# Fitting a nanobody to a helical face of ribose-5-phosphate isomerase

A surface that mixes oily and charged side chains poses a chemical problem: a binder must cover the nonpolar groups without stripping water from charges it cannot pair. The site considered here, on ribose-5-phosphate isomerase from Oceanirhabdus, was such a surface, a largely helical face with leucines and aromatic rings set among lysines and glutamates. All structures and binding effects described here were predicted by calculation, and none was measured.

Target sequence, possibly a single domain of the protein: MKLNYENVINTICHMKNIEREKLEEILKDRELKYLSLLILKKYNCLELEKIKGDFKINTKRTLKYNENKAEEKFLVNYNFREKYFHMDQEIIKKD

Starting binder, a 123-residue nanobody: QVQLVESGGGLAQAGGSLRLSCAASGRTSIIDAMAWFRQPPGKEREFVAAGRLSDDITYYADSVKGRFTISRDNAKNTVYLQMNSLKPEDTAVYYCAAVPIYVRTSNTELIYWGQGTQVTVSS

Predicted complex (target, then binder):
Amino acid sequence: MKLNYENVINTICHMKNIEREKLEEILKDRELKYLSLLILKKYNCLELEKIKGDFKINTKRTLKYNENKAEEKFLVNYNFREKYFHMDQEIIKKD
Amino acid sequence: QVQLVESGGGLAQAGGSLRLSCAASGRTSIIDAMAWFRQPPGKEREFVAAGRLSDDITYYADSVKGRFTISRDNAKNTVYLQMNSLKPEDTAVYYCAAVPIYVRTSNTELIYWGQGTQVTVSS
Repeated sequence: MKLNYENVINTICHMKNIEREKLEEILKDRELKYLSLLILKKYNCLELEKIKGDFKINTKRTLKYNENKAEEKFLVNYNFREKYFHMDQEIIKKD
Repeated sequence: QVQLVESGGGLAQAGGSLRLSCAASGRTSIIDAMAWFRQPPGKEREFVAAGRLSDDITYYADSVKGRFTISRDNAKNTVYLQMNSLKPEDTAVYYCAAVPIYVRTSNTELIYWGQGTQVTVSS
């Protein structure tokens, strides 16, 4: 079955043991925001219209900026890379 | 199944320059970024520079920004690190890395590494 935006988001909420309604608040954590953006991009679910409310990213330019910062962190930070791979494994398990 | 071969390391004087090369071969279509890391004597491996292959956006550690330049020859699957204004603190084994951010890798290696090339900068 092909993953969609809500499938990915609900898995993230499950991993963090939070309700979907709390997602916007926890995405104020920059690390989780960046992890979530990279995962959504991997699964071809990173669409501006779907992410505006949850991520407070309103333009393609701002989205691209956040994607680039997330990729920079992935390249630089070992602990962030490990968290990304763990999150990806959880997504794969639910698929 | 990506192989990385580094070259261009050696001895330099402070203020001098070196150019490192890293040729990628094998299943290169899975690579999203090429990067340079280094391991100074007695320290942990640290990030130096990276280039994203899709749009050539580059990233640099603060300690090398303005002095080092990453570049690429797409036809040869080769990435370069031009190191100018070298300092003794740049002394390290430099590693090329291939990073498949968006491709599921096998269970034992998450980044493909080259063998390393020694760079030594004397005062």

Residues were numbered sequentially along each chain rather than by an antibody convention. Each step edited the baseline, meaning the best design up to that point, and was compared with it.

## 1. L110Y

Leu110, in the binder's CDR3 loop, rested against target Phe85 and was replaced with tyrosine. The calculation strongly disfavored the edit. No reliable binding mode emerged, so the cause could only be inferred: a long, rigid phenol may not have fitted where leucine had.

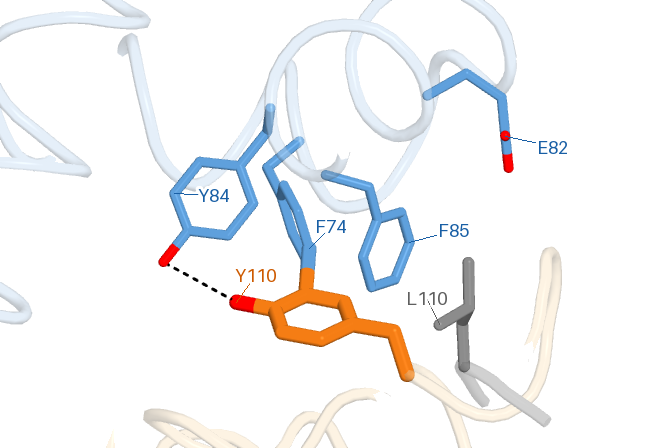
L110Y is shown near target Phe74, Tyr84 and Phe85, with the old side chain gray, the new one orange and target residues blue. Here and below, any dashes link polar atoms that lie close in one sampled model; the discussion ignores those that don't recur across predictions.

## 2. R52Q/R104F

Arg52 in CDR2 formed a salt bridge with target Glu71 and a hydrogen bond with Asn68, although it also lay near the like charges of Lys41 and Lys64. Arg104 in CDR3 grazed target Lys42 and Ile92. Their replacement by glutamine and phenylalanine was heavily disfavored, and the variant could not be placed with confidence. Losing the salt bridge was a plausible cause, though the two edits were not separated.

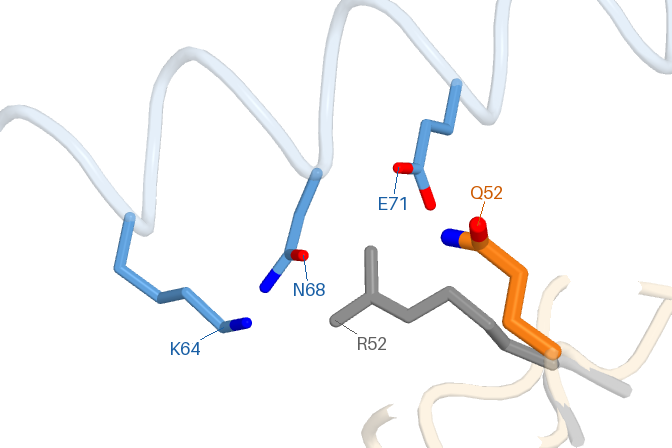
R52Q is overlaid on the earlier pose, beside target Lys64, Asn68 and Glu71.

## 3. V103S

Val103 in CDR3, which only brushed target Lys42, became the smaller, polar serine. This was disfavored by the calculation and left the binding mode uncertain. So faint an original contact did not explain the loss.

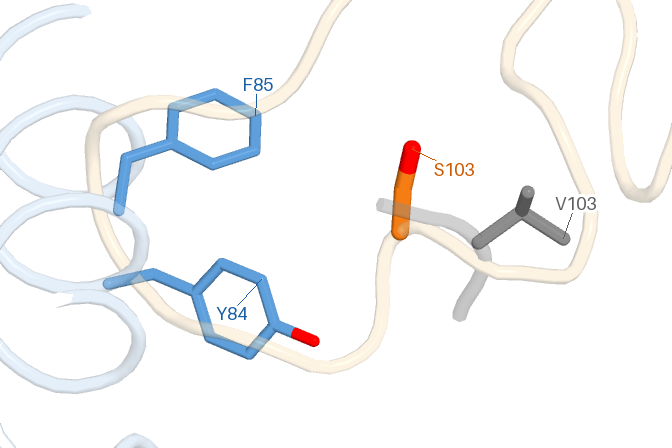
V103S is overlaid on the earlier pose, with target Tyr84 and Phe85.

## 4. D55E/I101R

Asp55 in CDR2, salt-bridged to target Lys64, was lengthened to glutamate. Ile101 in CDR3, which leaned on target Phe74 and made a backbone hydrogen bond to Tyr84, became arginine. The pair was strongly disfavored, with no dependable pose. Burying a charge among aromatic rings may have been costly, but the longer acid could also have disturbed its salt bridge.

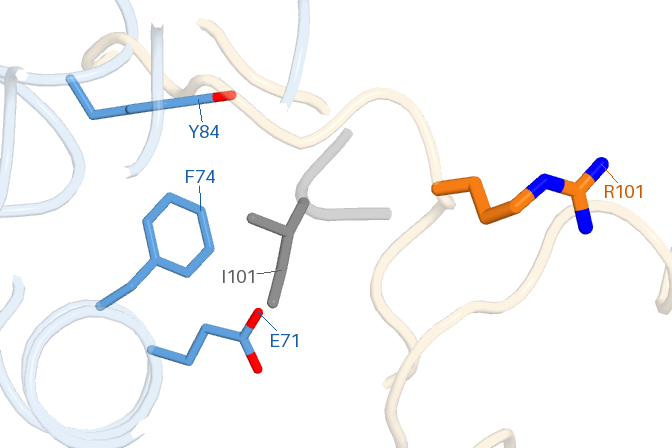
I101R is overlaid on the earlier pose, among target Glu71, Phe74 and Tyr84.

## 5. Y102V/I111W

Tyr102 in CDR3 lay against target Leu38, Lys41, Lys42 and Glu71, and hydrogen-bonded to that glutamate. It became valine, while Ile111, in marginal contact with target Arg81, became tryptophan. The calculation disfavored the combination and settled on no clear arrangement. Valine lacked both the reach and the hydroxyl of tyrosine, a likely handicap, although the bulky tryptophan may have contributed.

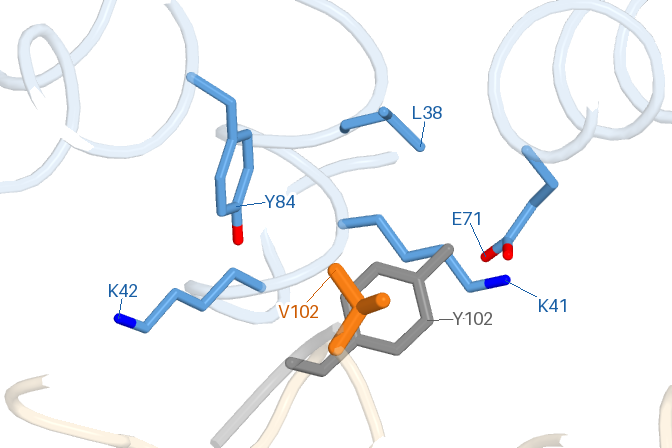
Y102V is shown with target Leu38, Lys41, Lys42, Glu71 and Tyr84.

## 6. Y59R/Y102F

Tyr59 in CDR2, which covered target Glu72 and Leu75, became arginine. Tyr102 became phenylalanine, keeping its ring but losing the hydroxyl available to target Glu71. The result was sharply disfavored and its pose unresolved. Either the lost ring at 59 or the lost hydrogen bond at 102 could have been responsible.

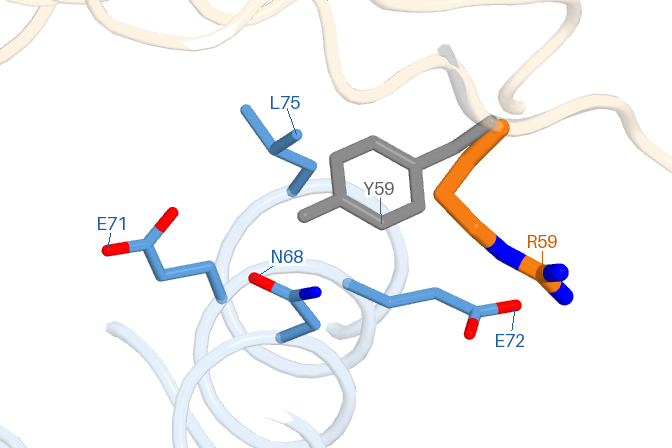
Y59R is overlaid on the earlier pose, beside target Asn68, Glu71, Glu72 and Leu75.

## 7. I101L

Ile101, the binder's contact with target Phe74 and Tyr84, was exchanged for its isomer leucine. The edit was disfavored by the calculation, and no trustworthy pose was obtained. Size and polarity were unchanged, which suggested sensitivity to side-chain branching or its effect on the loop.

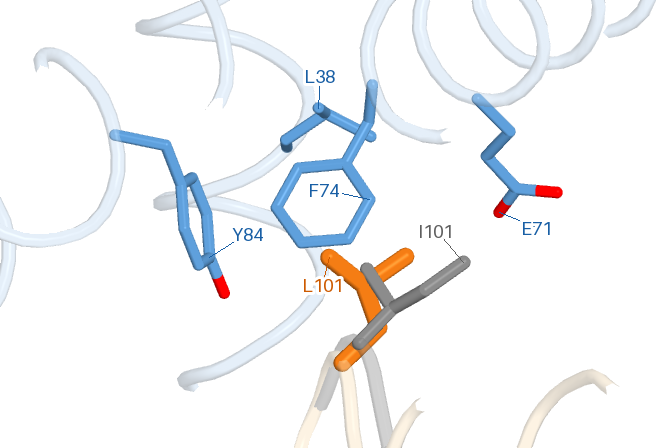
I101L is shown among target Leu38, Glu71, Phe74 and Tyr84.

## 8. I101L/V103S

The edits of steps 3 and 7 were combined, replacing both the isoleucine against target Phe74 and the valine near target Lys42. Together they were favored by the calculation, and the double variant became the baseline.

Leu101 contacted target Glu71, Phe74 and Tyr84 and retained the backbone hydrogen bond to Tyr84, while Ser103 gained a backbone hydrogen bond to target Lys42. Elsewhere, binder Leu110 reached target Tyr84, and binder Val99 lost contact with target Leu75. Since each edit had been disfavored alone, the predicted gain belonged to the pair. Isoleucine and valine both branch next to the backbone and restrict its conformation, so replacing both may have let the loop settle differently.

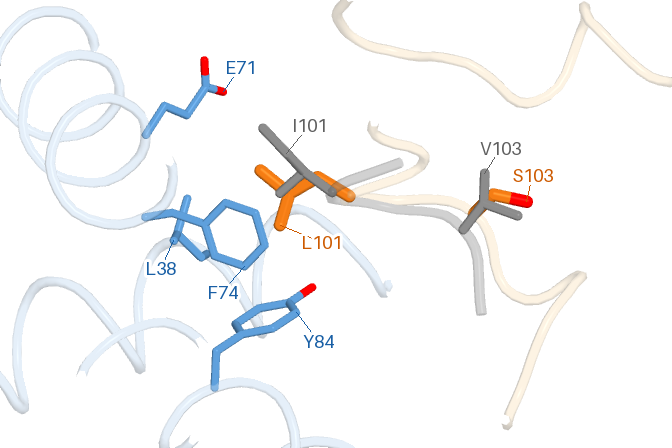
I101L/V103S is shown with target Leu38, Glu71, Phe74 and Tyr84.

## 9. A50W

Ala50 in CDR2 touched target Leu75 with its methyl group and was enlarged to tryptophan. The calculation strongly disfavored this, yielding no convincing complex. If a methyl already spanned the gap, there was probably no room for an indole.

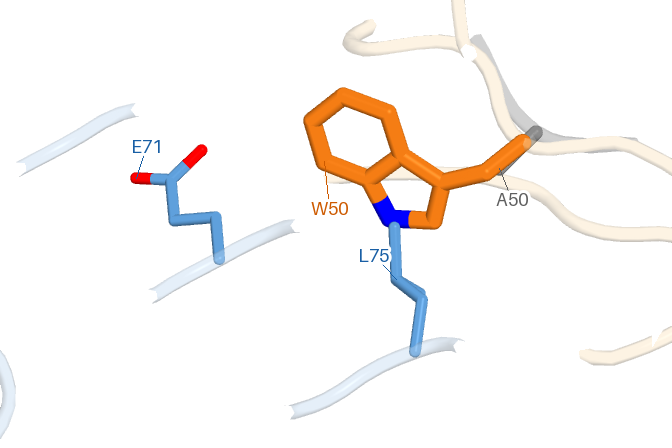
A50W is overlaid on the earlier pose, next to target Glu71 and Leu75.

## 10. D56G/S103I

Asp56 in CDR2, which had no persistent target contact, became glycine. Ser103, with its backbone hydrogen bond to target Lys42, became isoleucine. The variant was heavily disfavored and had no well-defined pose. Restoring a branched residue at 103 may have undone the cooperation with Leu101, though glycine could also have loosened CDR2.

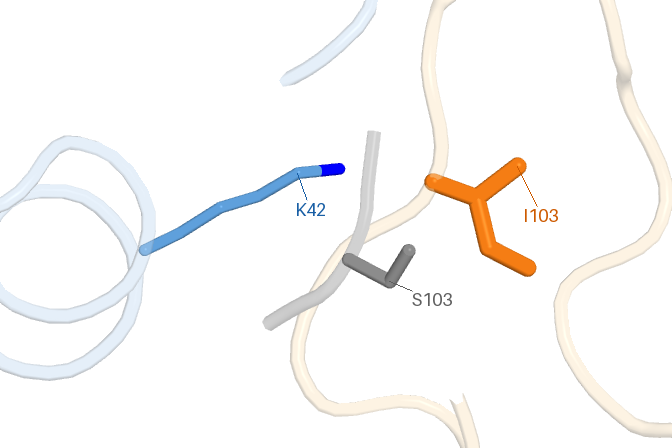
S103I is overlaid on the earlier pose, beside target Lys42.

## 11. L101V/I111M

Leu101, seated against target Glu71, Phe74 and Tyr84, was shortened to valine. Ile111, which skimmed target Phe74 and Arg81, became methionine. These edits were strongly disfavored, and the placement was unreliable. Valine may have underfilled the space at 101 while restoring branching beside the backbone, but the part played by methionine was unknown.

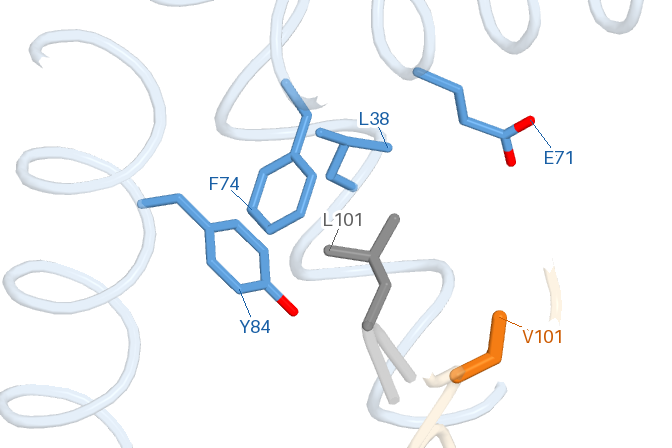
L101V is shown among target Leu38, Glu71, Phe74 and Tyr84.

## 12. L101F/S103P

Leu101 and Ser103, which made backbone hydrogen bonds to target Tyr84 and Lys42 respectively, became phenylalanine and proline. The calculation disfavored the pair, although a pose was retained.

Phe101 kept the backbone bond to Tyr84 and contacted target Glu71, Phe74 and Leu75, but no longer lay against Tyr84. Pro103 only grazed Lys42, without the hydrogen bond. Binder Ala33 and Val99 gained contact with target Leu75, and binder Phe37 with target Arg81. Binder Arg52 drew away from target Lys41 and Lys64 and fitted less closely against Glu71. The new contacts apparently did not compensate for those lost.

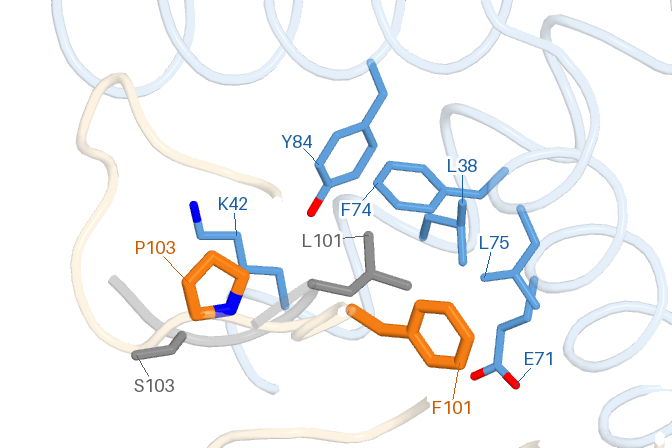
L101F/S103P is shown with target Leu38, Lys42, Glu71, Phe74, Leu75 and Tyr84.

## 13. I57R/L101I

Ile57 in CDR2, in light contact with target Asn68, became arginine, and Leu101, against target Glu71, Phe74 and Tyr84, reverted to isoleucine. This was sharply disfavored, with no secure pose. The reversion recreated the Ile101 and Ser103 pairing disfavored in step 3, and the arginine may have added its own penalty.

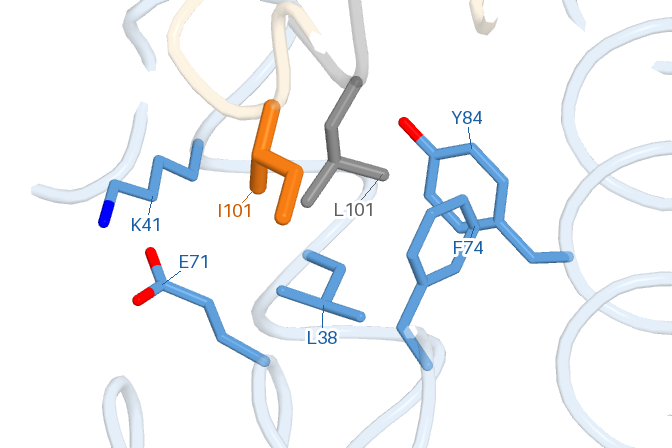
L101I is shown with target Leu38, Lys41, Glu71, Phe74 and Tyr84.

## 14. Y59R/I111V

Tyr59, lying over target Glu72 and Leu75, again became arginine, while Ile111, at the edge of target Phe74 and Arg81, was trimmed to valine. The calculation strongly disfavored the variant and could not position it reliably. Both variants containing Y59R had now fared poorly, suggesting that a positive charge near the glutamates was no substitute for the ring, although the edit was never tested alone.

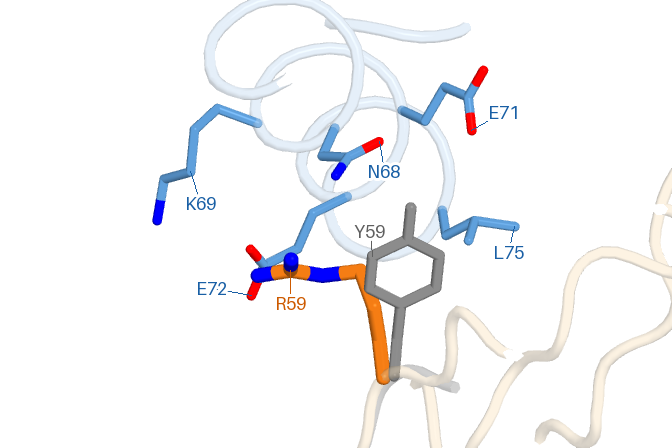
Y59R is overlaid on the earlier pose, near target Asn68, Lys69, Glu71, Glu72 and Leu75.

## 15. L110P

Leu110, by now in contact with target Phe74, Tyr84 and Phe85, was replaced with proline. The edit was favored by the calculation and carried into the baseline.

Pro110 itself made no lasting target contact. Instead, binder Thr108 settled against target Phe85 and Asp88 and hydrogen-bonded to the aspartate, while binder Ile111 now lay against target Phe74 and Phe85. Proline restricts the backbone, and it probably reshaped this end of CDR3 so that its neighbors met the target. The contrast with tyrosine in step 1, albeit on an earlier baseline, suggested that loop shape mattered more here than side-chain bulk.

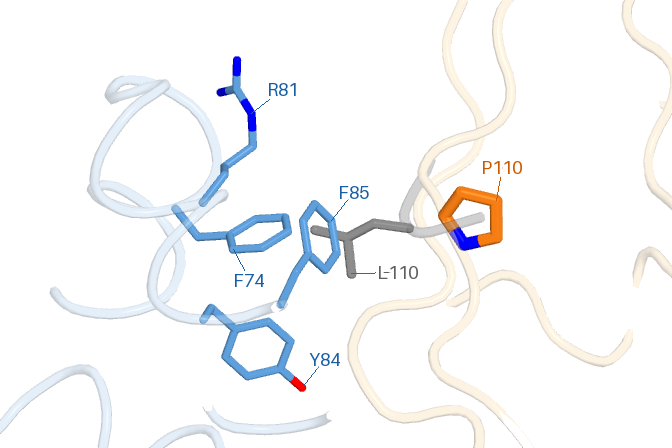
L110P is shown with target Phe74, Arg81, Tyr84 and Phe85.

## 16. N107F/I111T

Asn107 in CDR3, which brushed target Ile92, became phenylalanine, and Ile111, against target Phe74 and Phe85, became threonine. The pair was heavily disfavored, leaving the binding mode undetermined. A smaller, polar residue likely suited those aromatic rings poorly, though the new ring at 107 might also have crowded the loop.

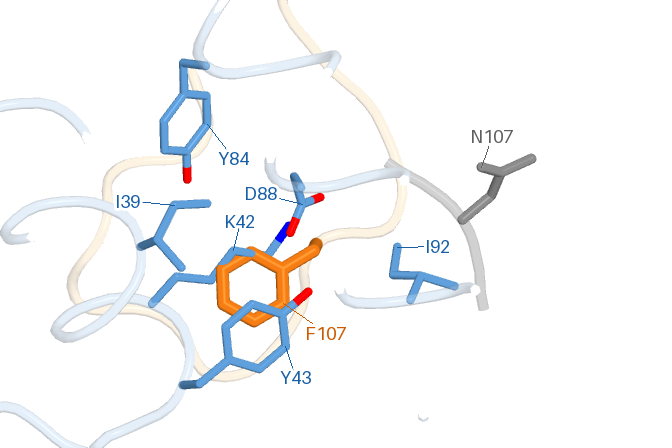
N107F is overlaid on the earlier pose, near target Lys42, Tyr43, Tyr84, Asp88 and Ile92.

## 17. A33I/L53T

Ala33 in CDR1 and Leu53 in CDR2, neither in sustained contact with the target, became isoleucine and threonine. The calculation strongly favored the pair, which became the baseline.

Ile33 reached target Glu71 and Leu75, and binder Tyr59 gained contact with Glu71, while Thr53 stayed clear of the target. Isoleucine plausibly filled a space that alanine had left beside Leu75, but an indirect contribution from threonine could not be excluded.

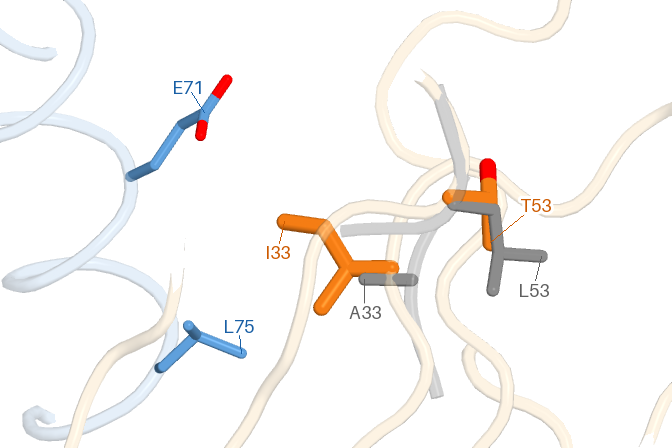
A33I/L53T is shown with target Glu71 and Leu75.

## What the predictions favored

The best design carried A33I/L53T/I101L/V103S/L110P. It was strongly favored over the starting nanobody, and its interface was predicted with confidence.

Final sequence: QVQLVESGGGLAQAGGSLRLSCAASGRTSIIDIMAWFRQPPGKEREFVAAGRTSDDITYYADSVKGRFTISRDNAKNTVYLQMNSLKPEDTAVYYCAAVPLYSRTSNTEPIYWGQGTQVTVSS

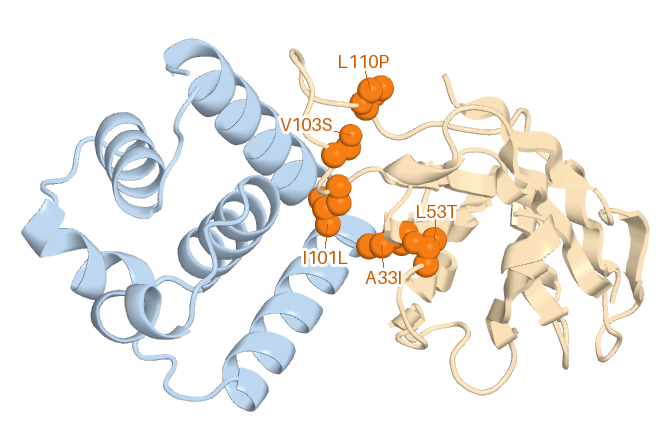
The final complex is shown with the target pale blue, the binder pale orange and the side chains that differ from the start as orange spheres.

The predictions favored close nonpolar cover for the target's hydrophobic residues. Target Leu75 was surrounded by binder Ile33, Phe47, Ala50 and Tyr59, with a larger aliphatic group apparently welcome at 33 and a small one preferred to tryptophan at 50. Target Phe74, Tyr84 and Phe85 were covered mainly by the aliphatic Val99, Leu101 and Ile111.

The charged residues appeared to need well-placed polar partners. Target Glu71 received a salt bridge from binder Arg52 and hydrogen bonds from Tyr59 and Tyr102, whose ring also lay along target Leu38, Lys41 and Lys42. Target Asp88 paired with binder Thr108. In CDR3, the calculation favored leucine at 101 together with serine at 103, and proline at 110, probably for the loop shape they allowed.

The clearest things to avoid were tryptophan at 50, tyrosine at 110, and either I101L or V103S without the other. Variants that removed Arg52, Tyr59 or Tyr102, or put a charge at 101 or a polar residue at 111, were also disfavored, though always in the company of a second edit.